Mutating an antibody Fv against a HicA family toxin

The target is a type II toxin-antitoxin system HicA family toxin from Eubacteriales, possibly a single domain of it: MSTIEKRLQKFYKKPIPNDITFSDIEVLAEYFGCQIITGGNHSKKVVHKASGTVIPIPVHGKYVKEAYIKELKVLFDSVGRS

The starting Fv is: VH: EVQLVQSGAEVKKPGESLKISCKGSGYTATYPFIGWVRQMPGKGLEWMGLIFLSDGRTEYSPSFQGQVTISADKSITTAYLQWSSLKASDTAMYYCARNYVFATDEDNSWGQGTLVTVSS VL: DIVMTQTPLSSPVTLGQPASISCRSSQSLLLFGFLQALSWLQQRPGQPPRLLIYEASYRASGVPDRFSGSGAGTDFTLKISRVEAEDVGVYYCMQLLKRPYTFGGGTKVEIK

Computed backbone of the complex, before any changes:
């Protein structure tokens, strides 16, 4: 309802927001049928098991960097409507 | 910057087989699919289908289901379009493309095209 | 399949004058309640198509600001404010809401 729609609106806002947290990513990943796996070296991974796609996301502070937001958009475009 | 490079032009006779290729390069992340588009001489664009590079799954437009085979070799980021028996009506320009609604404009790219001419 | 209807078929335009191209879809292209899954492509003579506008209204990198896109739901418009010689070509709308993806029939822009 309003929570997931608000997160989608923020995630897809232009220009890309500089205040997207990894917690935001967890909610969106679940919405698109992806999993979060904790990796070594203080990183987390967004995994789409059916396609085998893995996007490692460094956890270095509060916000996720734009480069990883762009990678996630490509993944979500691919899986969210198949 | 992502580029799609296609194999060269082909001149074939009806009944011959053909496999054309589309190689991606410049990826900064895993890209999940490559699509194919036909443009018959003097006509518009027709979406033929796509392949997911990760697992080889294909989706075809109904008009092309059973008419062509889309395949891939993900180790070299290459997609293929294949005919087992060409017809004169297969004469067209064929493009590979990646078209995403959400991703940055750099993730939307078109190959240069492969002209296929089928004549007796 | 989503049918895309594009008008006009041909748009002869005097250099420096505006051009306007309409695209209508058989169903709404609204995604997630806020995103228009509609792109515009430009195909210059002898060249592959290129992305011109995405999400109905955002210009792709390197596209001059004389190109603008607008519209929502089922009705979309591409405008060229002042047509230049390099704008000659065929313009296509493309829906990206549902596979199979589909294109409009194309609009040929030419200098008269």
């Amino acid at each position: 309802m309003s929570t997931i729609e608000k997160r989608l609106q923020k995630f897809y806002k232009k220009p890309i927001p500089n205040d997207i947290t990894f917690s935001d990513i967890e909610v969106l990943a679940e919405y698109f049928g992806c999993q979060i796996i904790t990796g070594g070296n203080h990183s987390k991974k967004v995994v789409h098991k059916a396609s085998g796609t893995v996007i490692p996301i460094p956890v270095h502070g509060k916000y996720v960097k734009e480069a990883y937001i762009k990678e996630l958009k490509v993944l979500f475009d691919s899986v969210g409507r198949s | 910057e992502v580029q799609l490079v296609q194999s060269g032009a082909e001149v074939k006779k009806p009944g011959e087989s053909l496999k054309i290729s589309c190689k991606g390069s410049g990826y900064t992340a895993t890209y999940p699919f490559i699509g194919w588009v036909r443009q018959m001489p003097g006509k518009g664009l027709e979406w033929m289908g796509l392949i997911f590079l990760s697992d080889g799954r294909t989706e075809y437009s109904p008009s092309f289901q059973g008419q062509v085979t889309i395949s891939a070799d993900k180790s070299i980021t290459t997609a293929y379009l294949q005919w087992s028996s060409l017809k004169a009506s297969d004469t067209a320009m064929y493009y590979c493309a990646r078209n995403y609604v959400f991703a940055t404009d750099e993730d939307n790219s078109w190959g240069q095209g492969t002209l296929v001419t089928v004549s007796s | 399949d989503i049918v895309m209807t594009q008008t006009p078929l041909s748009s002869p335009v005097t250099l420096g004058q505006p051009a306007s191209i309409s695209c209508r879809s058989s169903q709404s292209l609204l995604l997630f309640g806020f995103l228009q899954a509609l792109s515009w492509l430009q195909q210059r003579p002898g060249q592959p198509p290129r992305l011109l506008i995405y999400e109905a209204s955002y210009r792709a990198s390197g596209v001059p600001d004389r190109f603008s896109g607008s519209g929502a739901g089922t009705d979309f418009t591409l405008k060229i404010s002042r047509v230049e010689a390099e704008d000659v070509g065929v313009y296509y709308c493309m829906q990206l809401l549902k596979r199979p993806y589909t294109f409009g029939g194309g609009t040929k822009v030419e200098i008269k």

All structures and effects on binding here are computed estimates, and none has been measured. Numbering is sequential along each chain and follows no antibody scheme. Binder residues carry VH or VL; all others belong to the target.

The site is largely helical. In the starting model, VH lies against Val74, Asp77 and Ser78, with the CDR-H3 backbone hydrogen-bonded to Asp77. CDR-L1 covers a hydrophobic patch formed by Leu8, Tyr12, Tyr31 and Phe32. VL also holds the basic loop residues Lys14, around CDR-L2, and Arg81, through CDR-L3.

1. The first step is VL Phe32→Leu + VL Tyr54→Glu. The phenylalanine rests on target Leu8, Tyr31 and Phe32, and the framework tyrosine lies against Lys14. The prediction is a setback, so the starting design stays. The variant cannot be placed reliably on the target. Losing aromatic surface at both sites is a plausible cause, but the mutations cannot be separated.

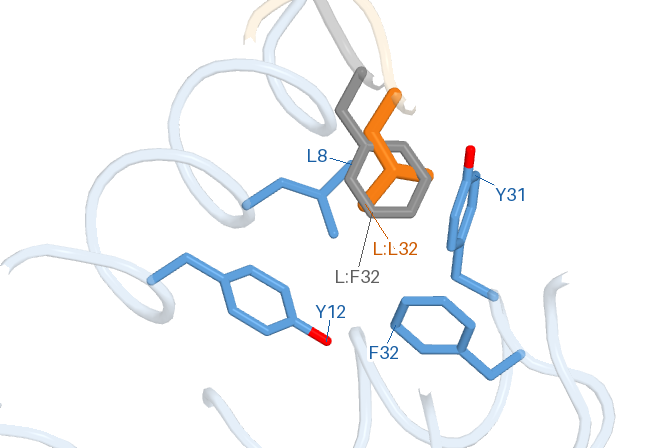
VL Phe32→Leu, with the old side chain in gray, the new one in orange, and target Leu8, Tyr12, Tyr31 and Phe32 in blue. In every panel, a dashed line is a polar contact in that particular model; the description keeps to bonds found in a majority of the models.

2. VH Phe102→Leu + VH Glu106→Asp changes CDR-H3. The phenylalanine touches Tyr12, Phe76 and Asp77, while the glutamate has no lasting partner. Against the starting design the pair is predicted to be better, and it becomes the best design so far. The leucine keeps Tyr12, Asp77 and the backbone hydrogen bond to Asp77, and trades Phe76 for Arg81, from which VL Leu31 eases away. The aspartate also lacks a steady contact, so a better fit of the leucine is the natural inference, though an unproven one.

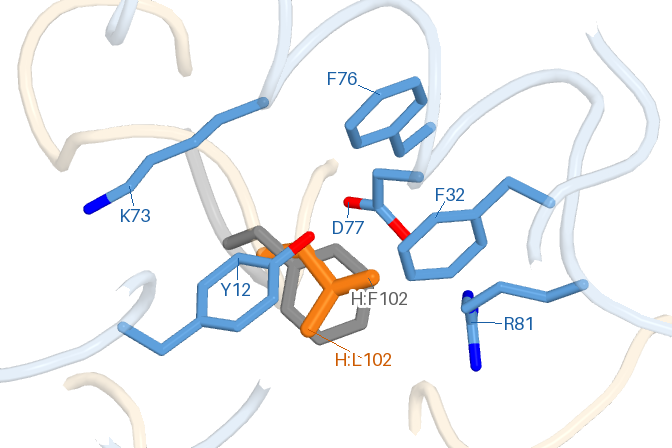
VH Phe102→Leu among target Tyr12, Phe76, Asp77 and Arg81.

3. VH Phe52→Leu + VL Leu31→Tyr replaces a CDR-H2 ring lying on Ser78 and a CDR-L1 leucine that grazes Arg81. The model says this greatly weakens the interface, and neither mutation is kept. No trustworthy arrangement of the complex emerges, so there are no contacts to explain the loss.

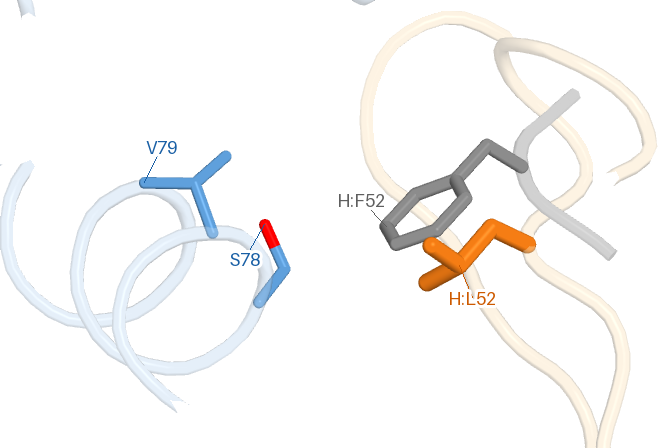
VH Phe52→Leu beside target Ser78 and Val79.

4. Next comes VH Phe52→His + VH Thr104→Asp + VL Lys98→Gln. The phenylalanine touches Ser78, the CDR-H3 threonine touches Lys70, and the CDR-L3 lysine holds nothing steadily. No real change in binding is predicted, and the step 2 design stays. The aspartate keeps Lys70 and forms a salt bridge with Lys73, and VH Tyr31 picks up Leu75. However, the histidine only brushes Ser78, the glutamine only brushes Arg81, and VL Tyr101 loses its hydrogen bond to Arg81. Gains and losses may cancel.

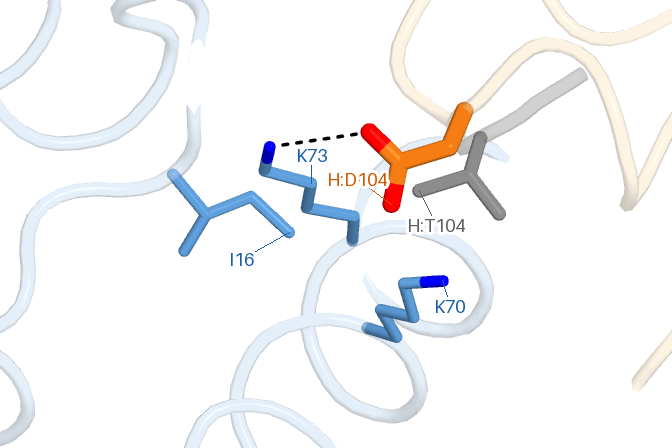
VH Thr104→Asp with target Ile16, Lys70 and Lys73.

5. VH Thr28→His + VH Phe33→Tyr alters CDR-H1, where the threonine just reaches Glu71 and the phenylalanine sits on Ser78. After these mutations the Fv is expected to bind more loosely, and they are dropped. Yet the histidine settles on Glu71, the tyrosine keeps Ser78, and VH Tyr31 gains contact with Val74. The contacts do not account for this result.

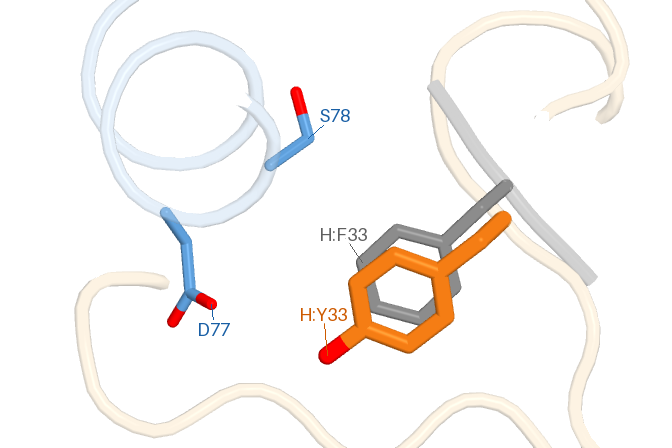
VH Phe33→Tyr next to target Asp77 and Ser78.

6. This step combines VH Val101→His + VH Leu102→Tyr + VL Tyr58→Asp. Both VH residues bond to Asp77 through their backbone, the leucine also touches Tyr12 and Arg81, and the VL tyrosine flanks Lys14. The computed result is a large setback, and the variant is discarded. It has no dependable docking geometry. Bulkier side chains may disturb the backbone's approach to Asp77, or the loss of the ring beside Lys14 may be responsible.

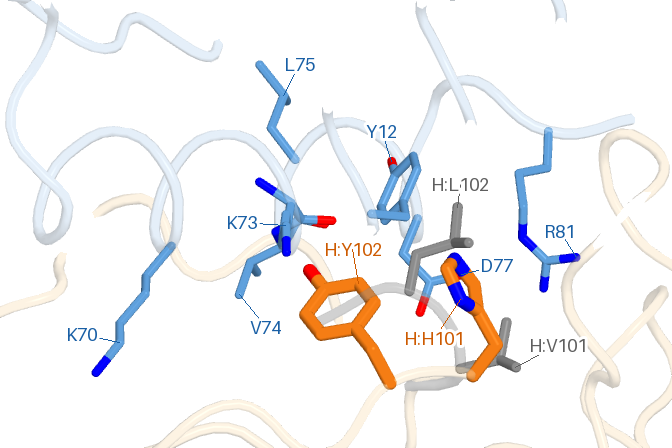
VH Leu102→Tyr + VH Val101→His, laid onto the earlier design's pose, near target Tyr12, Lys73, Val74, Asp77 and Arg81.

7. In VH Phe33→Tyr + VH Ser54→Asn + VH Tyr100→Arg, the original phenylalanine meets Ser78, the serine skims Ser51 and Thr53, and the tyrosine covers Val74 and Asp77. Compared with the best design so far, the variant is predicted to be worse and is set aside. The asparagine gains a hydrogen bond to Thr53, but the new tyrosine and arginine make only glancing contact. VH Ala103 also leaves Val74, and VH Thr104 leaves Lys70. Although arginine complements Asp77 in charge, a flat ring probably covers this helix better.

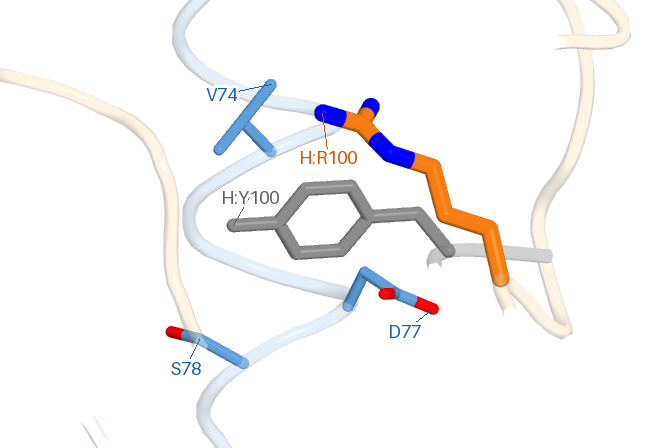
VH Tyr100→Arg with target Val74, Asp77 and Ser78.

8. VH Phe52→Arg + VH Ser54→Asn + VH Asp55→Asn reworks CDR-H2. The phenylalanine contacts Ser78, the serine lightly touches Ser51 and Thr53, and the aspartate rests on Ser51. The model leaves the interface about as strong as before, and the step 2 design stands. VH Arg52 and VH Asn55 hydrogen-bond to the backbone of Ser78 and Ala50, respectively, while VH Asn54 makes only faint contact. Such polar bonds may do little more than replace bonds to water.

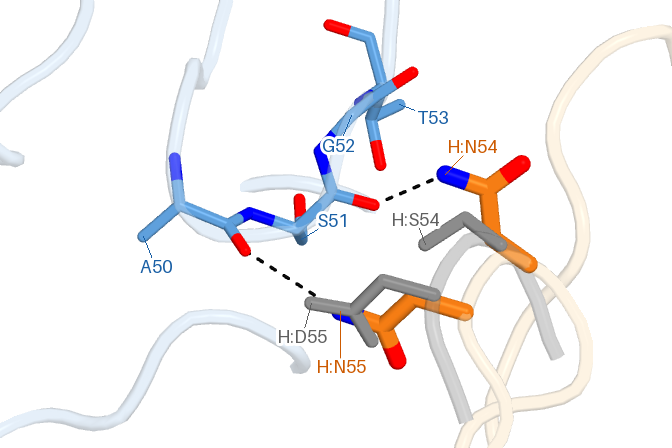
VH Asp55→Asn + VH Ser54→Asn alongside target Ala50, Ser51, Gly52 and Thr53.

9. VL Phe34→Tyr + VL Leu97→Ile + VL Tyr101→Trp involves CDR-L1 and CDR-L3. The phenylalanine lies on Leu8 and Gln9, while the leucine's backbone and the tyrosine hydrogen-bond to Arg81. The prediction is a much worse binder, which is not carried forward. Its position on the target is uncertain, so the cause is too. Even conservative changes can be costly if they bury a hydroxyl or crowd a hydrogen-bonded arginine.

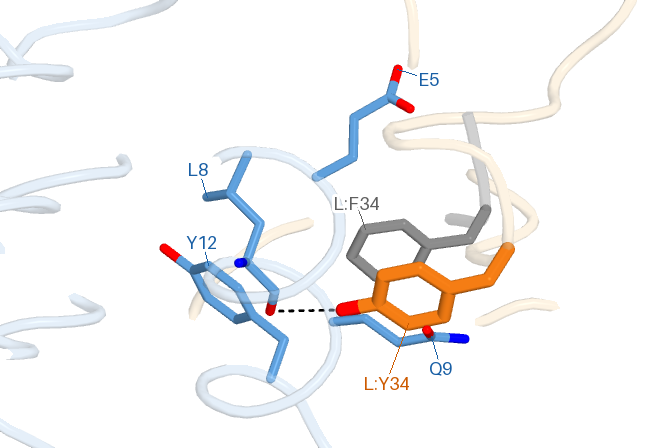
VL Phe34→Tyr against target Glu5, Leu8, Gln9 and Tyr12.

10. VH Pro32→Ser + VL Phe34→Gln + VL Leu96→Tyr replaces a proline grazing Val74, the ring on Leu8 and Gln9, and a leucine whose backbone bonds to Arg81. Afterwards the Fv is expected to bind far more loosely, and the mutations are dropped. Again the model settles on no convincing complex. A polar glutamine would be a poor partner for Leu8, although either of the other mutations could alter a loop's shape.

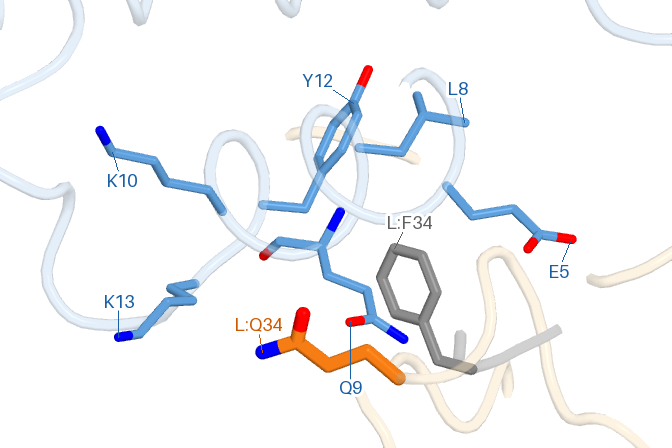
VL Phe34→Gln near target Leu8, Gln9, Tyr12 and Lys13.

11. The mutations here are VH Phe52→Gly + VH Leu102→Phe + VL Glu55→Tyr. The old phenylalanine touches Ser78, the leucine sits among Tyr12, Asp77 and Arg81, and the glutamate forms a salt bridge with Lys14. Together they are a predicted setback and are not kept. The Fv shifts, bringing VL Phe32, VL Leu35 and VL Tyr55 onto Tyr12. The glycine holds nothing, the salt bridge disappears, and VH Val101 and VH Phe102 lack the backbone bonds to Asp77. Extra packing on Tyr12 apparently does not repay these losses.

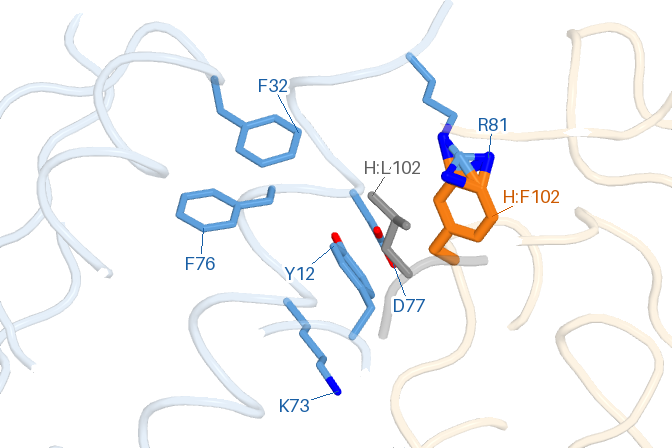
VH Leu102→Phe amid target Tyr12, Phe76, Asp77 and Arg81.

12. VH Asp55→Trp + VH Tyr100→Leu + VL Phe32→Ile changes the partners of Ser51, of Val74 and Asp77, and of the Leu8 patch, respectively. Relative to the best design so far, predicted binding is worse, so nothing is adopted. The tryptophan stays on Ser51, but the leucine misses Val74, and the isoleucine touches Leu8 and Tyr12 without reaching target Tyr31 or Phe32. VH Phe33 and VH Thr104 lose their packing as well. The aliphatic side chains seem too small to span what the rings covered.

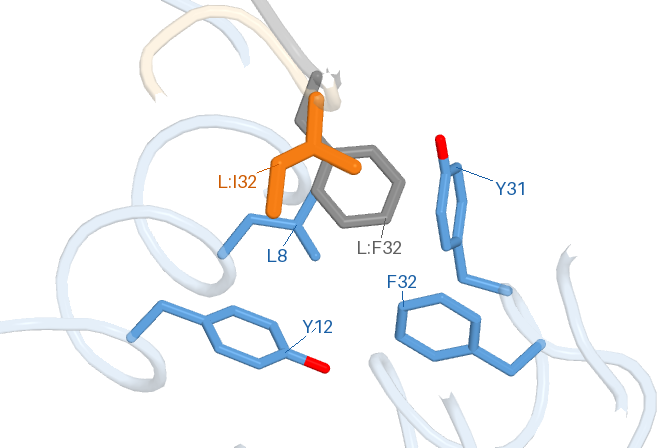
VL Phe32→Ile with target Leu8, Tyr12, Tyr31 and Phe32.

13. In VH Phe52→Tyr + VH Asp107→Gly + VL Phe34→Leu, the outgoing residues touch Ser78, Val74, and Leu8 with Gln9, in that order. The model says the interface weakens, and the step 2 design remains. The tyrosine adds a bond to the Ser78 backbone, and the glycine loses Val74. The leucine trades Leu8 for Tyr12, while VL Phe32 gains Gln9 and Tyr12. Meanwhile VH Leu102 and VL Tyr101 both release Arg81, which may help outweigh the new contacts.

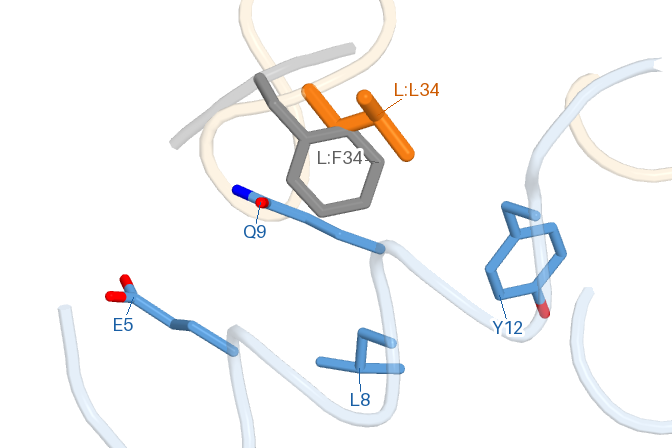
VL Phe34→Leu beside target Glu5, Leu8, Gln9 and Tyr12.

14. VH Pro32→Gly + VL Leu35→Ile alters a CDR-H1 proline that scarcely meets Val74 and a CDR-L1 leucine with no stable contact. This is predicted to be a better binder, and it becomes the best design so far. The isoleucine now lies against Tyr12, while the glycine only skims Val74 and Ser78. Branching closer to the backbone may put hydrophobic surface within reach of Tyr12, and glycine may let CDR-H1 relax; either could contribute.

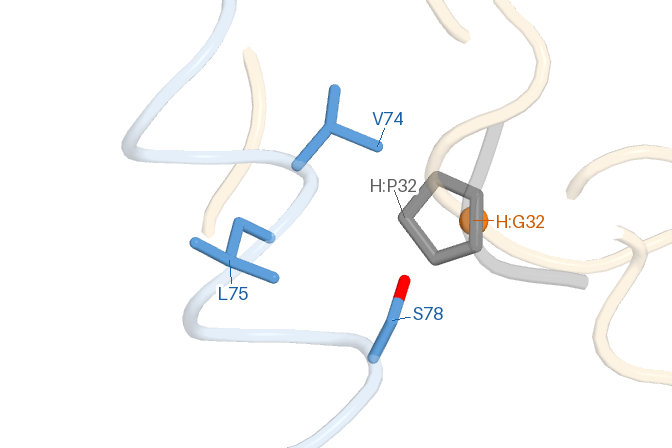
VH Pro32→Gly near target Val74, Leu75 and Ser78.

15. Next is VL Phe34→Leu + VL Tyr54→Asp + VL Glu55→Arg. The phenylalanine covers Leu8, Gln9 and Tyr12, while the tyrosine flanks Lys14 and the glutamate pairs with its charge. After these mutations, much looser binding is expected, and the step 14 design stays. The aspartate takes over the salt bridge, but the arginine, though bonded to the Tyr12 backbone, puts a positive charge near Lys14. The leucine trades Tyr12 for Glu5. Repulsion and lost aromatic packing probably outweigh the contacts gained elsewhere with Asp77 and Arg81.

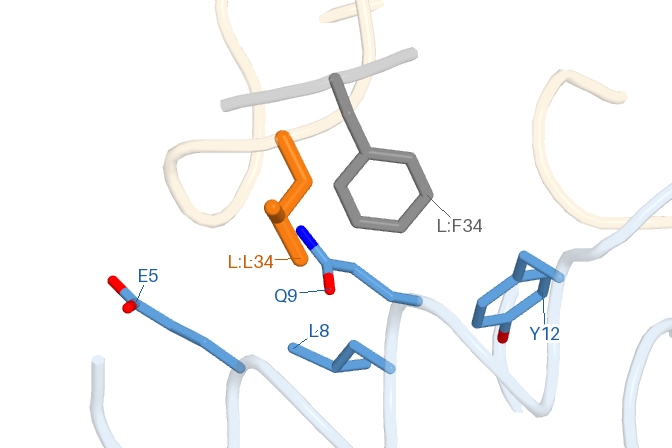
VL Phe34→Leu facing target Glu5, Leu8, Gln9 and Tyr12.

16. VH Phe52→His + VH Thr104→Asp + VH Asp107→Ala replaces residues resting on Ser78, Lys70 and Val74, respectively. The prediction is an improvement, making this the best design so far. The histidine keeps Ser78, VH Asp104 keeps Lys70 and adds a salt bridge to Lys73, and the alanine just reaches Val74. VL Arg99 gains a bond to the Asp77 backbone. The first two mutations were part of neutral step 4, so the salt bridge is unlikely to be the whole explanation. Removing a carboxylate beside hydrophobic Val74 may help, but this design also keeps VL Lys98 and carries the step 14 mutations.

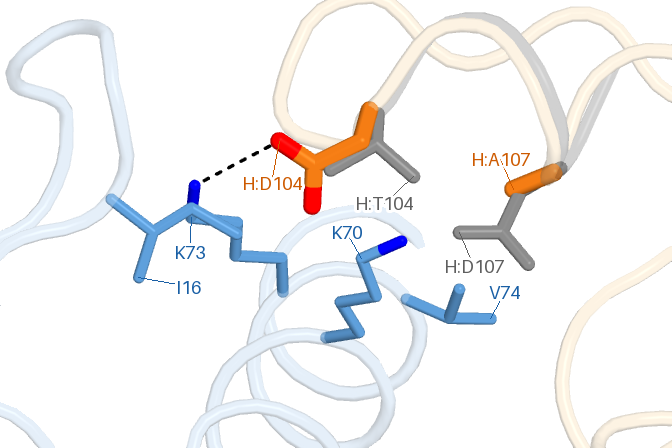
VH Thr104→Asp + VH Asp107→Ala with target Ile16, Lys70, Lys73 and Val74.

17. VH His52→Phe + VH Leu102→Phe + VH Asp104→Thr restores three starting residues. The histidine touches Ser78, the leucine touches target Tyr12, Phe32, Asp77 and Arg81, and the aspartate engages Lys70 and Lys73. Against the best design so far, the reversion is computed to be worse and is dropped. Packing on Ser78 survives, but the Lys73 salt bridge goes, and VH Phe102 exchanges target Phe32 and Arg81 for Lys73 and Phe76. VL Arg99 moves its bond to the Ser78 backbone. This fits a preference for the leucine and aspartate without isolating either.

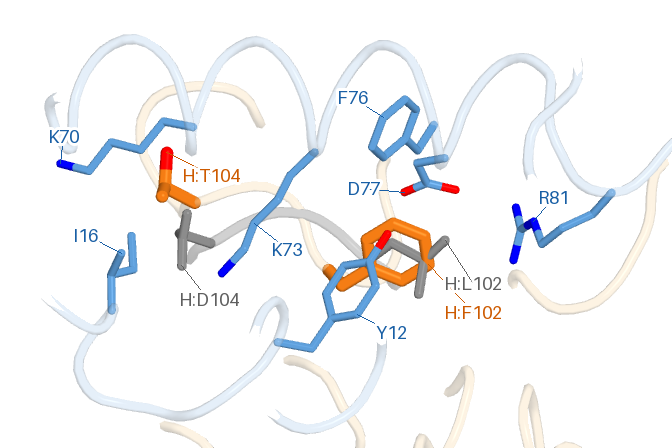
VH Leu102→Phe + VH Asp104→Thr among target Tyr12, Lys70, Lys73, Phe76, Asp77 and Arg81.

18. In VH Ser54→Asn + VH Asp106→Glu + VH Asn108→Tyr, the serine starts out hydrogen-bonded to Thr53, the aspartate by now forms a salt bridge with Lys70, and the old asparagine has no steady partner. After the change the Fv is expected to bind more loosely, so the step 16 design stays. The hydrogen bond and salt bridge both persist, and the tyrosine finds no lasting contact. However, VH Ala103 leaves Lys73, VH Asp104 stops packing against Lys70, and VL Arg99 releases Asp77. A small rearrangement of CDR-H3 may cost more than VH Thr28 gains by meeting Glu71.

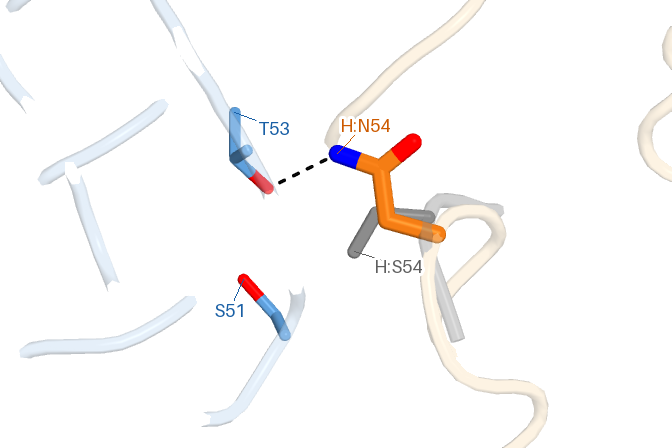
VH Ser54→Asn next to target Ser51 and Thr53.

The best design overall comes from step 16. It carries VH Pro32→Gly + VH Phe52→His + VH Phe102→Leu + VH Thr104→Asp + VH Glu106→Asp + VH Asp107→Ala + VL Leu35→Ile. Its interface is modelled with confidence, and it is predicted to be far better than the start.

Its sequence is: VH: EVQLVQSGAEVKKPGESLKISCKGSGYTATYGFIGWVRQMPGKGLEWMGLIHLSDGRTEYSPSFQGQVTISADKSITTAYLQWSSLKASDTAMYYCARNYVLADDDANSWGQGTLVTVSS VL: DIVMTQTPLSSPVTLGQPASISCRSSQSLLLFGFIQALSWLQQRPGQPPRLLIYEASYRASGVPDRFSGSGAGTDFTLKISRVEAEDVGVYYCMQLLKRPYTFGGGTKVEIK

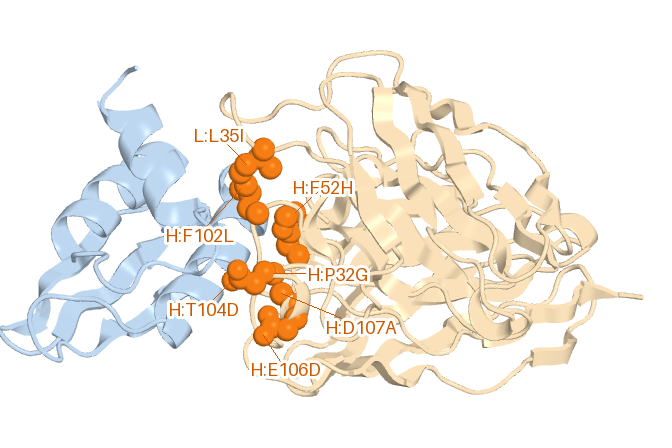
The whole final complex, with the target in pale blue, the binder in pale orange, and side chains that differ from the start as orange spheres.

The predictions favor a CDR-H3 that holds Asp77 through the backbone of VH Val101 and VH Leu102, with the ring of VH Tyr100 over Val74. Leucine appears preferable to an aromatic residue at VH 102, between Tyr12 and Arg81. Short acidic side chains at VH 104 and VH 106 complement Lys73 and Lys70, alongside a small neutral alanine at VH 107. Nearby, VH Tyr31 spans Thr53, Ile55, Glu71 and Val74, and VH Phe33 and VH His52 rest on Ser78.

In VL, the favored design has phenylalanines at positions 32 and 34 and isoleucine at 35 over the Leu8 and Tyr12 patch. Lys14 is paired with VL Glu55 and flanked by VL Tyr54 and VL Tyr58, while the backbone of VL Leu96 and VL Leu97 holds Arg81.

The predictions argue against replacing those VL rings or VH Tyr100 with aliphatic or polar side chains, placing positive charge beside Lys14, or disturbing the backbone bonds to Asp77. Extra hydrogen bonds from CDR-H2 bring no evident gain. Since every step changes several residues, these preferences are firmer for the combinations than for any single position.